The target is a DUF1413 domain-containing protein, or possibly one domain of it.

Target sequence: MFEELRAIIAQKVNELEVGSRFNIRDLLGEDWPDGQGAARQLGRDFRANLRDFPEVEDEGKDGENLRWYRRT

Starting antibody Fv, with heavy and light chains each numbered sequentially: VH: EVKLVESGGGLVKPGGSLKLSCAASGFIFSFYAMSWVRQTADKRLEWVASIRYSGTAYYSGSVKGRFTISRDIARNILYLQMSSLRSEDTAMYYCARFQGSPSGLNHWGQGTLVTVSS VL: DVVVTQTPLSLPVSLGDQASISCRSSEVVLKSNGQYDLEWYLQKPGQSPKLLIYKASNRFPGVPDRFSGSGSGTDFTLKISRVEAEDLGVYYCFDKRDGSYKFGGGTKLEIK

Backbone model:
């Protein structure tokens, strides 16, 4: 799933205003996977591949168990 | 600039068929979920159908089994094939694209009018 | 089948007034991931609808702070703290469920 979405994620990150915060669920919107297992795996895969997204900084999880990133 | 231009509307008799087109430009077409939304003369909005990046389609109960949403990715065209048309399908049909982030229908075309009347 | 009801259908105001618009869904507005996926749109005369609020309470970028969304379960509210002329038009809530999306009937915000 992550490999199918890699180019889409890169495009949507590139469209973000520099300095803005995002989470992957909001970034994908309607394309976010319906199943919790697939959704968790997608979140893990994005984090594991952050080297491929040099314009993204990891900002950790919030109190709602969402991981936040910043467009740099 | 995102641009969506609908076409193919017209007058059709009940039971008839019509295929709507939406020419898209200004974005990578296959990367975005898209929808058809219709607006009746009394200004009520009704979601008709959506298609995800994967090609997975979703339909409102009012059109399921009668309408088909589809795409020609090579030509950047979204389609709505309408069949078994009824008078209640009379509306302005809008092509809309979901915003990349945050999500929402924030890019709309001008609409194409479908009139179903005997 | 989900029914989404907006009230009022028409809301006459004076400029500077606070306005409040209600959206009620016949079923709880919650995606399988536990989030409220309710949106608010404004359609100004001669324009396409524009997104104001997503996930019940988050302002879309560029939307003025005088707009706020709240609510949970089946009951949601859009408030405008001080109505300006540019806020006039028809407001719609949009209930997004997995595979079944419904607009409310609309609320026309207009001058008294």
């Amino acid at each position: 799933m992550f490999e199918e979405l890699r180019a889409i994620i890169a495009q949507k990150v590139n469209e973000l205003e520099v300095g803005s915060r995002f989470n992957i669920r909001d970034l994908l919107g309607e394309d976010w996977p319906d199943g919790q297992g697939a959704a968790r795996q997608l979140g893990r895969d994005f984090r594991a591949n952050l080297r491929d997204f040099p314009e993204v900084e990891d900002e950790g999880k919030d109190g709602e168990n969402l991981r936040w990133y910043r467009r740099t | 600039e995102v641009k969506l231009v609908e076409s193919g509307g017209g007058l059709v008799k009940p039971g008839g068929s019509l295929k709507l087109s939406c020419a898209a430009s200004g974005f990578i077409f296959s990367f975005y979920a898209m929808s058809w939304v219709r607006q009746t003369a009394d200004k009520r909005l009704e979601w008709v159908a959506s298609i995800r990046y994967s090609g997975t389609a979703y339909y409102s109960g009012s059109v399921k089994g009668r309408f088909t949403i589809s795409r020609d990715i090579a030509r950047n065209i979204l389609y709505l094939q309408m069949s078994s048309l009824r008078s209640e399908d009379t509306a302005m049909y809008y092509c809309a694209r979901f915003q990349g982030s945050p999500s929402g229908l924030n890019h709309w075309g001008q609409g194409t009018l479908v009139t179903v009347s005997s | 089948d989900v029914v989404v009801t907006q009230t009022p259908l028409s809301l006459p105001v004076s400029l500077g007034d606070q306005a409040s618009i209600s959206c009620r869904s016949s079923e709880v507005v919650l995606k399988s991931n536990g989030q409220y996926d309710l949106e608010w749109y404004l359609q100004k005369p001669g324009q396409s609808p524009k997104l104001l609020i997503y996930k019940a309470s988050n302002r879309f970028p560029g939307v003025p702070d005088r707009f706020s969304g709240s609510g949970s379960g089946t009951d949601f509210t859009l408030k405008i703290s001080r109505v300006e002329a540019e806020d006039l038009g028809v407001y719609y809530c949009f209930d997004k469920r997995d595979g079944s999306y419904k607009f409310g009937g609309g609320t026309k915000l207009e001058i008294k």

All structures and effects on binding here are a model's predictions, plausible perhaps, but not measured.

What does tryptophan do in place of light Ser32, in CDR-L1? It is predicted to diminish binding. The serine hydrogen-bonds to the backbone of the target's Asp34, whereas the indole lies against Asn23, Arg25, Asp26 and Leu66. Nearby, light Gln35 leaves the target's Arg25. The added surface and new contacts elsewhere apparently fail to repay these losses.

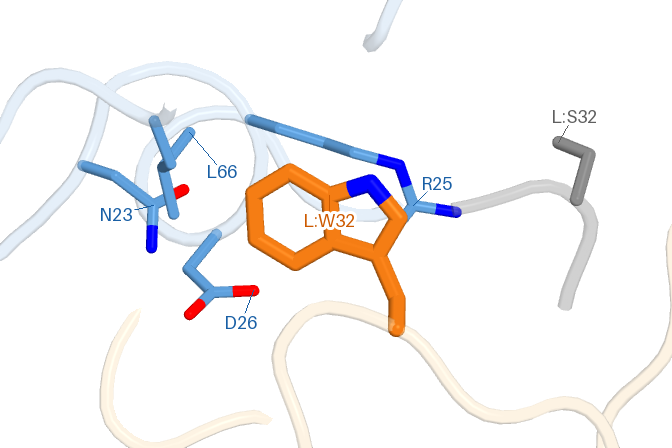
Tryptophan replacing light Ser32 near the target's Asn23, Arg25, Asp26 and Leu66, with the old side chain overlaid in gray, the new in orange and target residues in blue. Each close-up shows one of several predicted models, with close polar atoms joined by dashes; only those that persist from model to model count as bonds in the text.

How does asparagine fare in place of heavy Tyr53, in CDR-H2? It ranks far lower. The tyrosine rests on the target's Leu5, Ile8 and Asp31 and hydrogen-bonds to Glu4. Asparagine keeps the backbone bond to Asp31 and adds a side-chain bond there, but reaches neither Glu4 nor Leu5. A small amide is probably poor cover for this hydrophobic patch of helix.

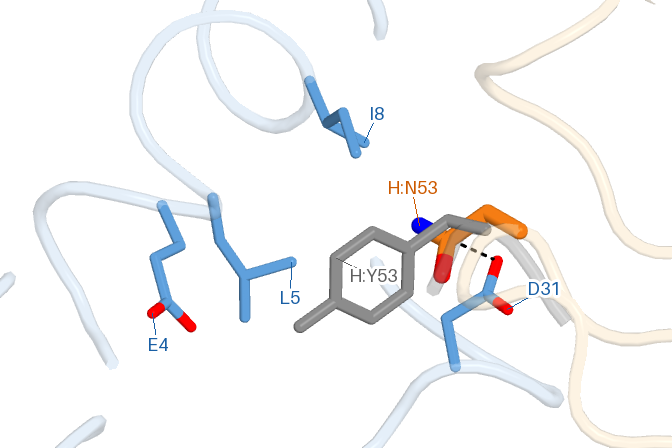
Asparagine replacing heavy Tyr53, with the target's Glu4, Leu5, Ile8 and Asp31.

And lysine in place of heavy Gly100, in CDR-H3? The calculation strongly disfavors it. The glycine only grazes the target's Lys12, Asp26 and Leu27, and with lysine the model finds no reliable docking. The loop may need glycine's small size or backbone freedom.

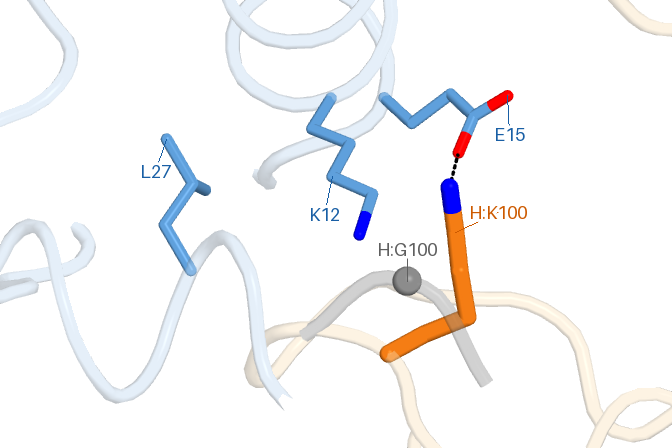
Lysine replacing heavy Gly100, with the target's Lys12, Glu15 and Leu27.

What about glycine in place of heavy Ser103, further along that loop? This is predicted to improve binding, and the variant becomes the incumbent. The serine skims the target's Asp26, Gly29 and Glu30, and glycine makes no lasting contact. The benefit seems indirect: heavy Ser101 now settles against the target's Asp26 and forms a backbone-to-backbone hydrogen bond with it, perhaps because the loop bends more easily.

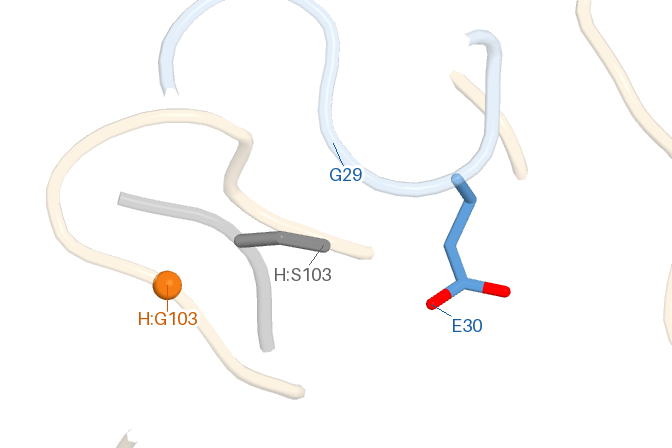
Glycine replacing heavy Ser103, with the target's Gly29 and Glu30.

What follows from arginine in place of light Lys96, in CDR-L3? Predicted affinity is about unchanged, so the incumbent stands. Either residue forms a salt bridge with Glu30, in a loop of the target, which suggests that the charge matters more than the group carrying it.

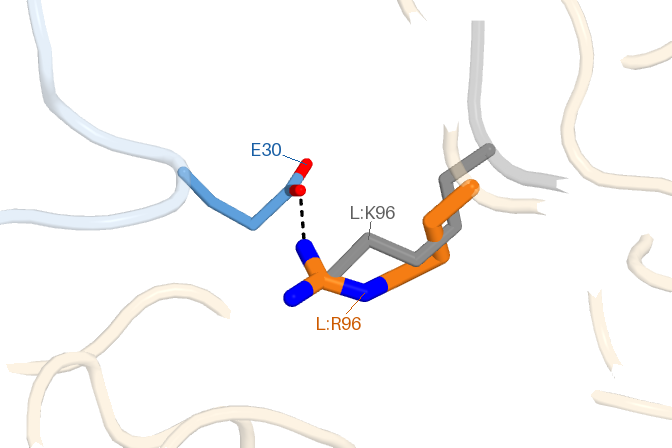
Arginine replacing light Lys96, with the target's Glu30.

Suppose CDR-H1 takes proline in place of heavy Phe31 and arginine in place of heavy Tyr32, while CDR-L1 takes glycine in place of light Asn33 and serine in place of light Asp37? Affinity is expected to fall sharply, and no dependable pose emerges. In the incumbent, the phenylalanine covers the target's Ala7, Ile8 and Gln11, and the tyrosine lies on Lys12 and bonds to Glu15. The asparagine touches the target's Arg25, and the aspartate sits near the like-charged Glu30. Stripping the aromatic rings from the helix is a plausible cause, though no mutation is isolated.

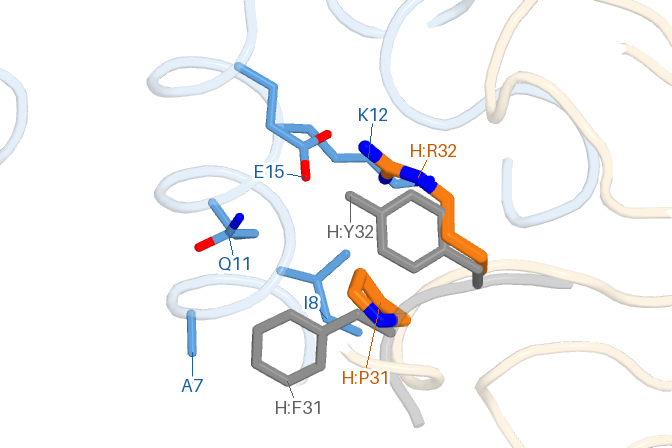
Proline and arginine replacing heavy Phe31 and Tyr32, overlaid on the earlier pose, with the target's Ala7, Ile8, Gln11, Lys12 and Glu15.

Where does asparagine in place of heavy Ile28, in CDR-H1, leave the design? It ranks much lower. Isoleucine leans on the target's Gln11, while asparagine finds no steady partner. Contact with Gln11 may help seat the loop, although that loss alone hardly explains so large a drop.

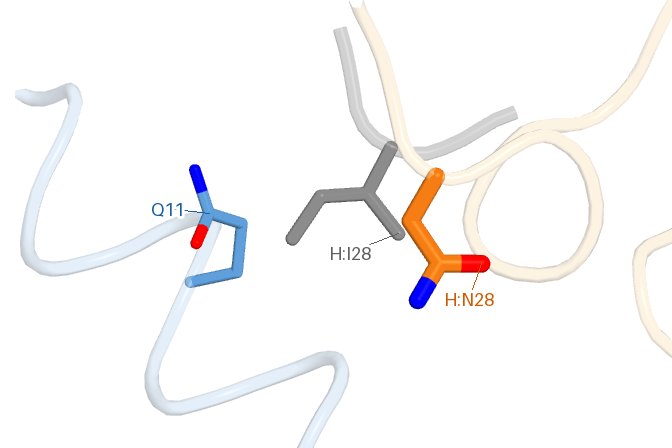
Asparagine replacing heavy Ile28, with the target's Gln11.

What of arginine in place of heavy Tyr53? It is predicted to impair binding severely. The tyrosine's contacts with the target's Leu5, Ile8 and Asp31 give way to a complex the model cannot place with confidence. Despite the acidic residues nearby, a flexible cation seems a poor substitute for the ring.

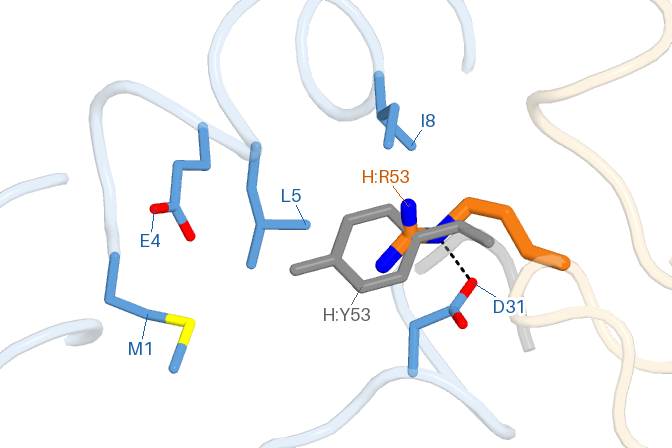
Arginine replacing heavy Tyr53, with the target's Met1, Glu4, Leu5, Ile8 and Asp31.

How does the model judge isoleucine in place of heavy Ser101, in CDR-H3? It predicts a boost in binding, and this variant is the new incumbent. Isoleucine gives up the serine's backbone bond to the target's Asp26, but still touches Asp26 and Leu27 and extends to Leu16 and Phe22. Burying a branched hydrocarbon among these nonpolar side chains probably outweighs the lost bond.

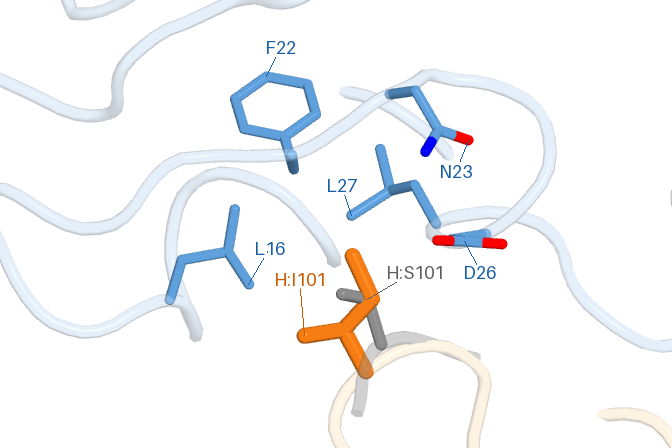
Isoleucine replacing heavy Ser101, with the target's Leu16, Phe22, Asn23, Asp26 and Leu27.

Next, what happens with tryptophan in place of heavy Gly100? Affinity is expected to be greatly reduced. Glycine brushes the target's Asp26, Leu27 and Gly29, whereas the indole lies on Lys12, and the light chain's contacts around Arg25 shift. Since lysine also ranks far lower here, the trouble may be having a side chain at all.

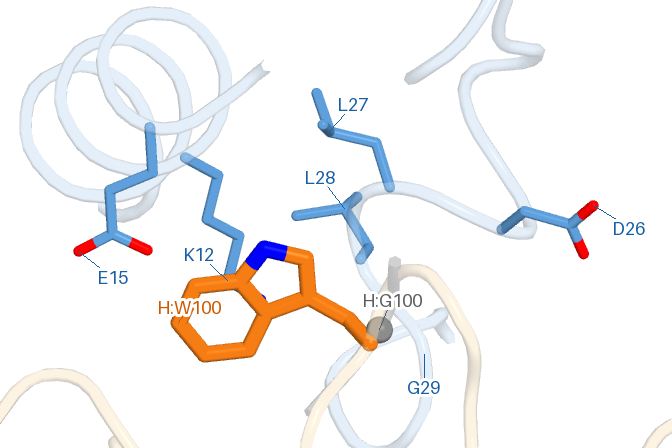
Tryptophan replacing heavy Gly100, with the target's Lys12, Glu15, Asp26, Leu27, Leu28 and Gly29.

What does tryptophan in place of light Ser32 do to the present incumbent? The ranking holds roughly level, and the serine stays. It now only grazes the target's Gln36, so there is no bond to Asp34 to forfeit, which may be why the earlier penalty disappears. Tryptophan meets the target's Arg25 as light Gln35 lets go of it, apparently an even trade.

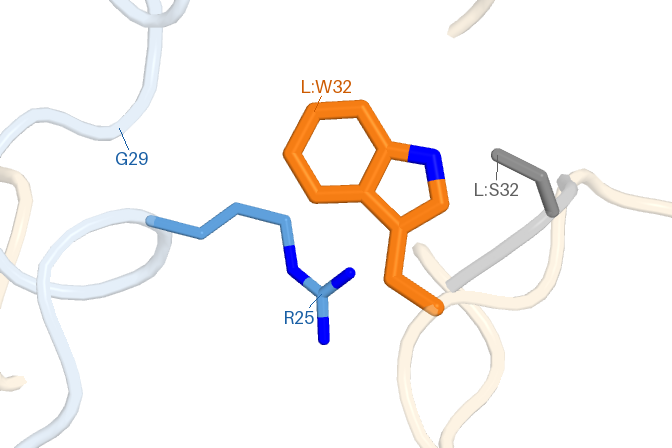
Tryptophan replacing light Ser32, the old binder overlaid on the new pose, with the target's Arg25 and Gly29.

And arginine in place of light Lys96 in this setting? Again the calculation has no real preference, and lysine is retained. The salt bridge to the target's Glu30 persists. Light Lys31 and Lys55 come near the target's like-charged Arg25, at no evident net cost.

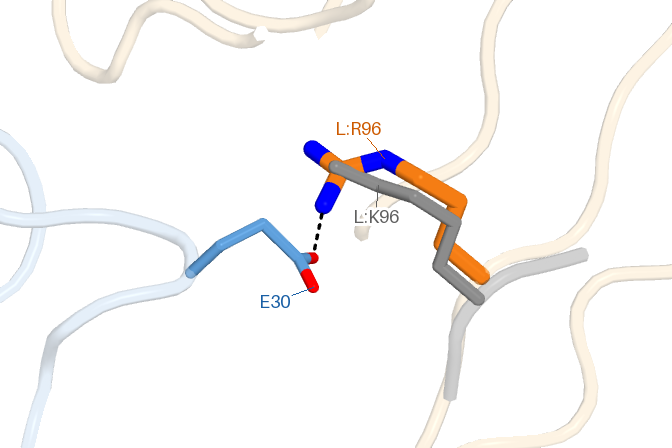
Arginine replacing light Lys96, beside the target's Glu30.

What comes of combining arginine in place of heavy Gln99, asparagine in place of heavy Gly100, tyrosine in place of heavy Ile101 and tyrosine in place of light Lys96? This set of CDR3 mutations is heavily disfavored by the calculation. Arginine loses the glutamine's faint touch on the target's Glu15, while asparagine bonds to the backbone of Lys12. Heavy Tyr101 keeps the target's Asp26 but abandons Leu16, Phe22 and Leu27, and light Tyr96 offers Glu30 a neutral hydrogen bond instead of a salt bridge. The loss of hydrophobic packing, charge pairing or the glycine could each contribute.

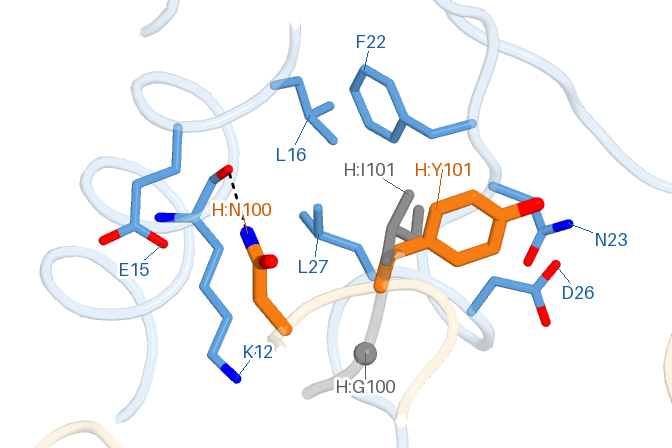
Asparagine and tyrosine replacing heavy Gly100 and Ile101, with the target's Lys12, Glu15, Leu16, Phe22, Asn23, Asp26 and Leu27.

How about threonine in place of heavy Ile28, serine in place of heavy Gly103, tryptophan in place of light Ser32 and lysine in place of light Asp98? Together they are expected to enhance affinity, and all pass into the incumbent. Threonine hydrogen-bonds to the target's Gln11, where isoleucine merely packed. In CDR-L3, lysine forms a salt bridge with the target's Asp34, where aspartate had no stable partner. Tryptophan spreads over Asn23, Arg25 and Leu66, while the restored serine makes no lasting contact. Heavy Phe31 also gains a backbone bond to the target's Lys12, though heavy Ile101 slips off Phe22. The new polar pairings are appealing explanations, but the credit belongs to the group.

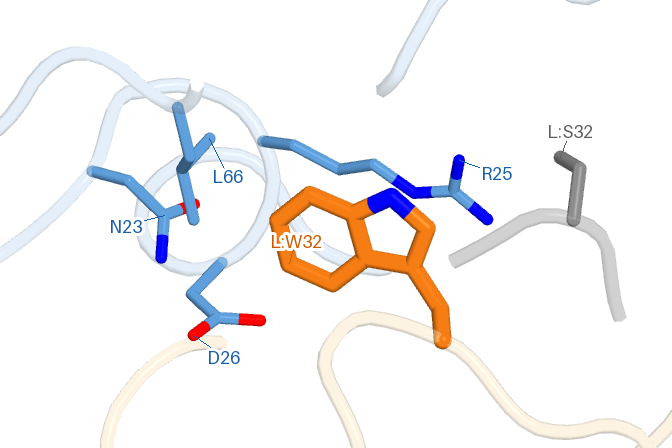
Tryptophan replacing light Ser32, the old binder overlaid on the new pose, with the target's Asn23, Arg25, Asp26 and Leu66.

What if the heavy chain takes leucine in place of both Phe31 and Tyr32, threonine in place of Arg52 and phenylalanine in place of Tyr53? The variant ranks far below the incumbent and has no trustworthy pose. Leucines lack the flat rings that rest on the target's helix, and the tyrosine hydroxyls that can bond to its Glu4, Gln11 and Glu15 are gone. Threonine cannot reproduce the arginine's salt bridge to the target's Asp34 and is short for bonding to the backbone of Glu30 and Trp32. Which loss matters most is unresolved.

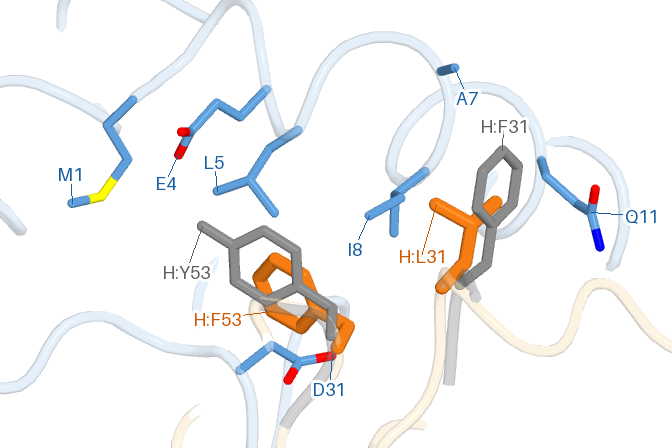
Leucine and phenylalanine replacing heavy Phe31 and Tyr53, overlaid on the earlier pose, with the target's Met1, Glu4, Leu5, Ala7, Ile8, Gln11 and Asp31.

What results from arginine in place of heavy Tyr53, phenylalanine in place of heavy Tyr58, tyrosine in place of light Trp32 and arginine in place of light Tyr101? Binding is predicted to diminish greatly. Heavy Arg53 retains the packing but not the bond to the target's Glu4, and heavy Phe58, in CDR-H2, lacks the hydroxyl that bonded to Asp34. Light Tyr32 no longer reaches the target's Asn23. In CDR-L3, light Arg101 trades tyrosine's packing and hydrogen bond for a salt bridge to the target's Glu30, but light Lys96 loses its own. The added charge thus seems only to displace an existing partner.

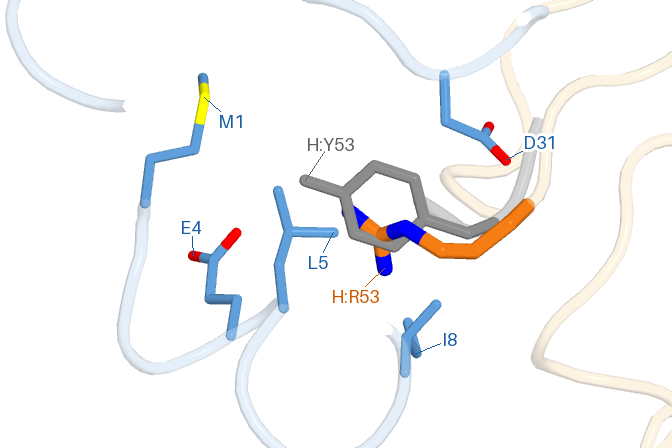
Arginine replacing heavy Tyr53, with the target's Met1, Glu4, Leu5, Ile8 and Asp31.

And what of lysine in place of heavy Arg52, alanine in place of heavy Tyr53, phenylalanine in place of heavy Gly100 and glycine in place of light Tyr101? The calculation disfavors this variant by a wide margin. Lysine keeps the links to the target's Trp32 and Asp34 but drops the bond to the Glu30 backbone, and light Lys98 loses its salt bridge. Alanine preserves only the backbone bond to the target's Asp31, and glycine leaves Glu30 without the tyrosine ring. Phenylalanine lands on the target's Gln11, Lys12 and Glu15 as heavy Tyr32 loses Lys12, which suggests crowding, though the effects cannot be separated.

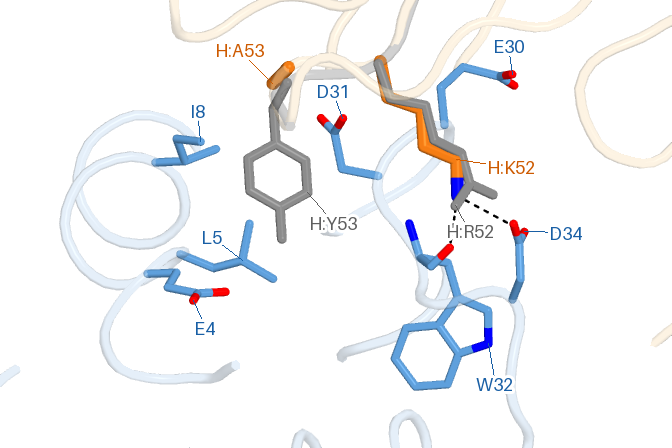
Lysine and alanine replacing heavy Arg52 and Tyr53, with the target's Glu4, Leu5, Ile8, Glu30, Asp31, Trp32 and Asp34.

The best design therefore carries heavy Thr28 and Ile101 with light Trp32 and Lys98, and heavy position 103 is back to serine. It ranks far above the start, with a confidently predicted interface.

Its sequence is: VH: EVKLVESGGGLVKPGGSLKLSCAASGFTFSFYAMSWVRQTADKRLEWVASIRYSGTAYYSGSVKGRFTISRDIARNILYLQMSSLRSEDTAMYYCARFQGIPSGLNHWGQGTLVTVSS VL: DVVVTQTPLSLPVSLGDQASISCRSSEVVLKWNGQYDLEWYLQKPGQSPKLLIYKASNRFPGVPDRFSGSGSGTDFTLKISRVEAEDLGVYYCFDKRKGSYKFGGGTKLEIK

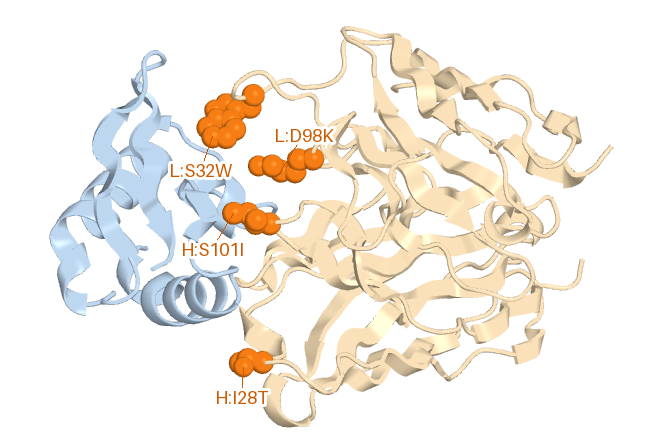
The final complex, with the target pale blue, the binder pale orange and side chains that differ from the start as orange spheres.

So what does this target want from a binder? Along its helix from Glu4 to Glu15, the predictions favor aromatic rings at heavy 31, 32 and 53, with the clearest evidence for Tyr53, and a residue at heavy 28 that stays in touch with Gln11. The patch around the target's Leu16 and Leu27 suits a branched hydrophobic side chain at heavy 101.

For the target's acidic loop, the predictions favor cations and tyrosines: lysine or arginine at light 96 and tyrosine at light 101 for Glu30, and heavy Arg52, heavy Tyr58 and light Lys98 for Asp34. Much of that evidence comes from grouped mutations, and the value of light Trp32 and heavy Gly103 appears to depend on context. The calculations argue against giving heavy 100 a side chain, putting asparagine at heavy 28, or trading the aromatic rings for small or charged residues.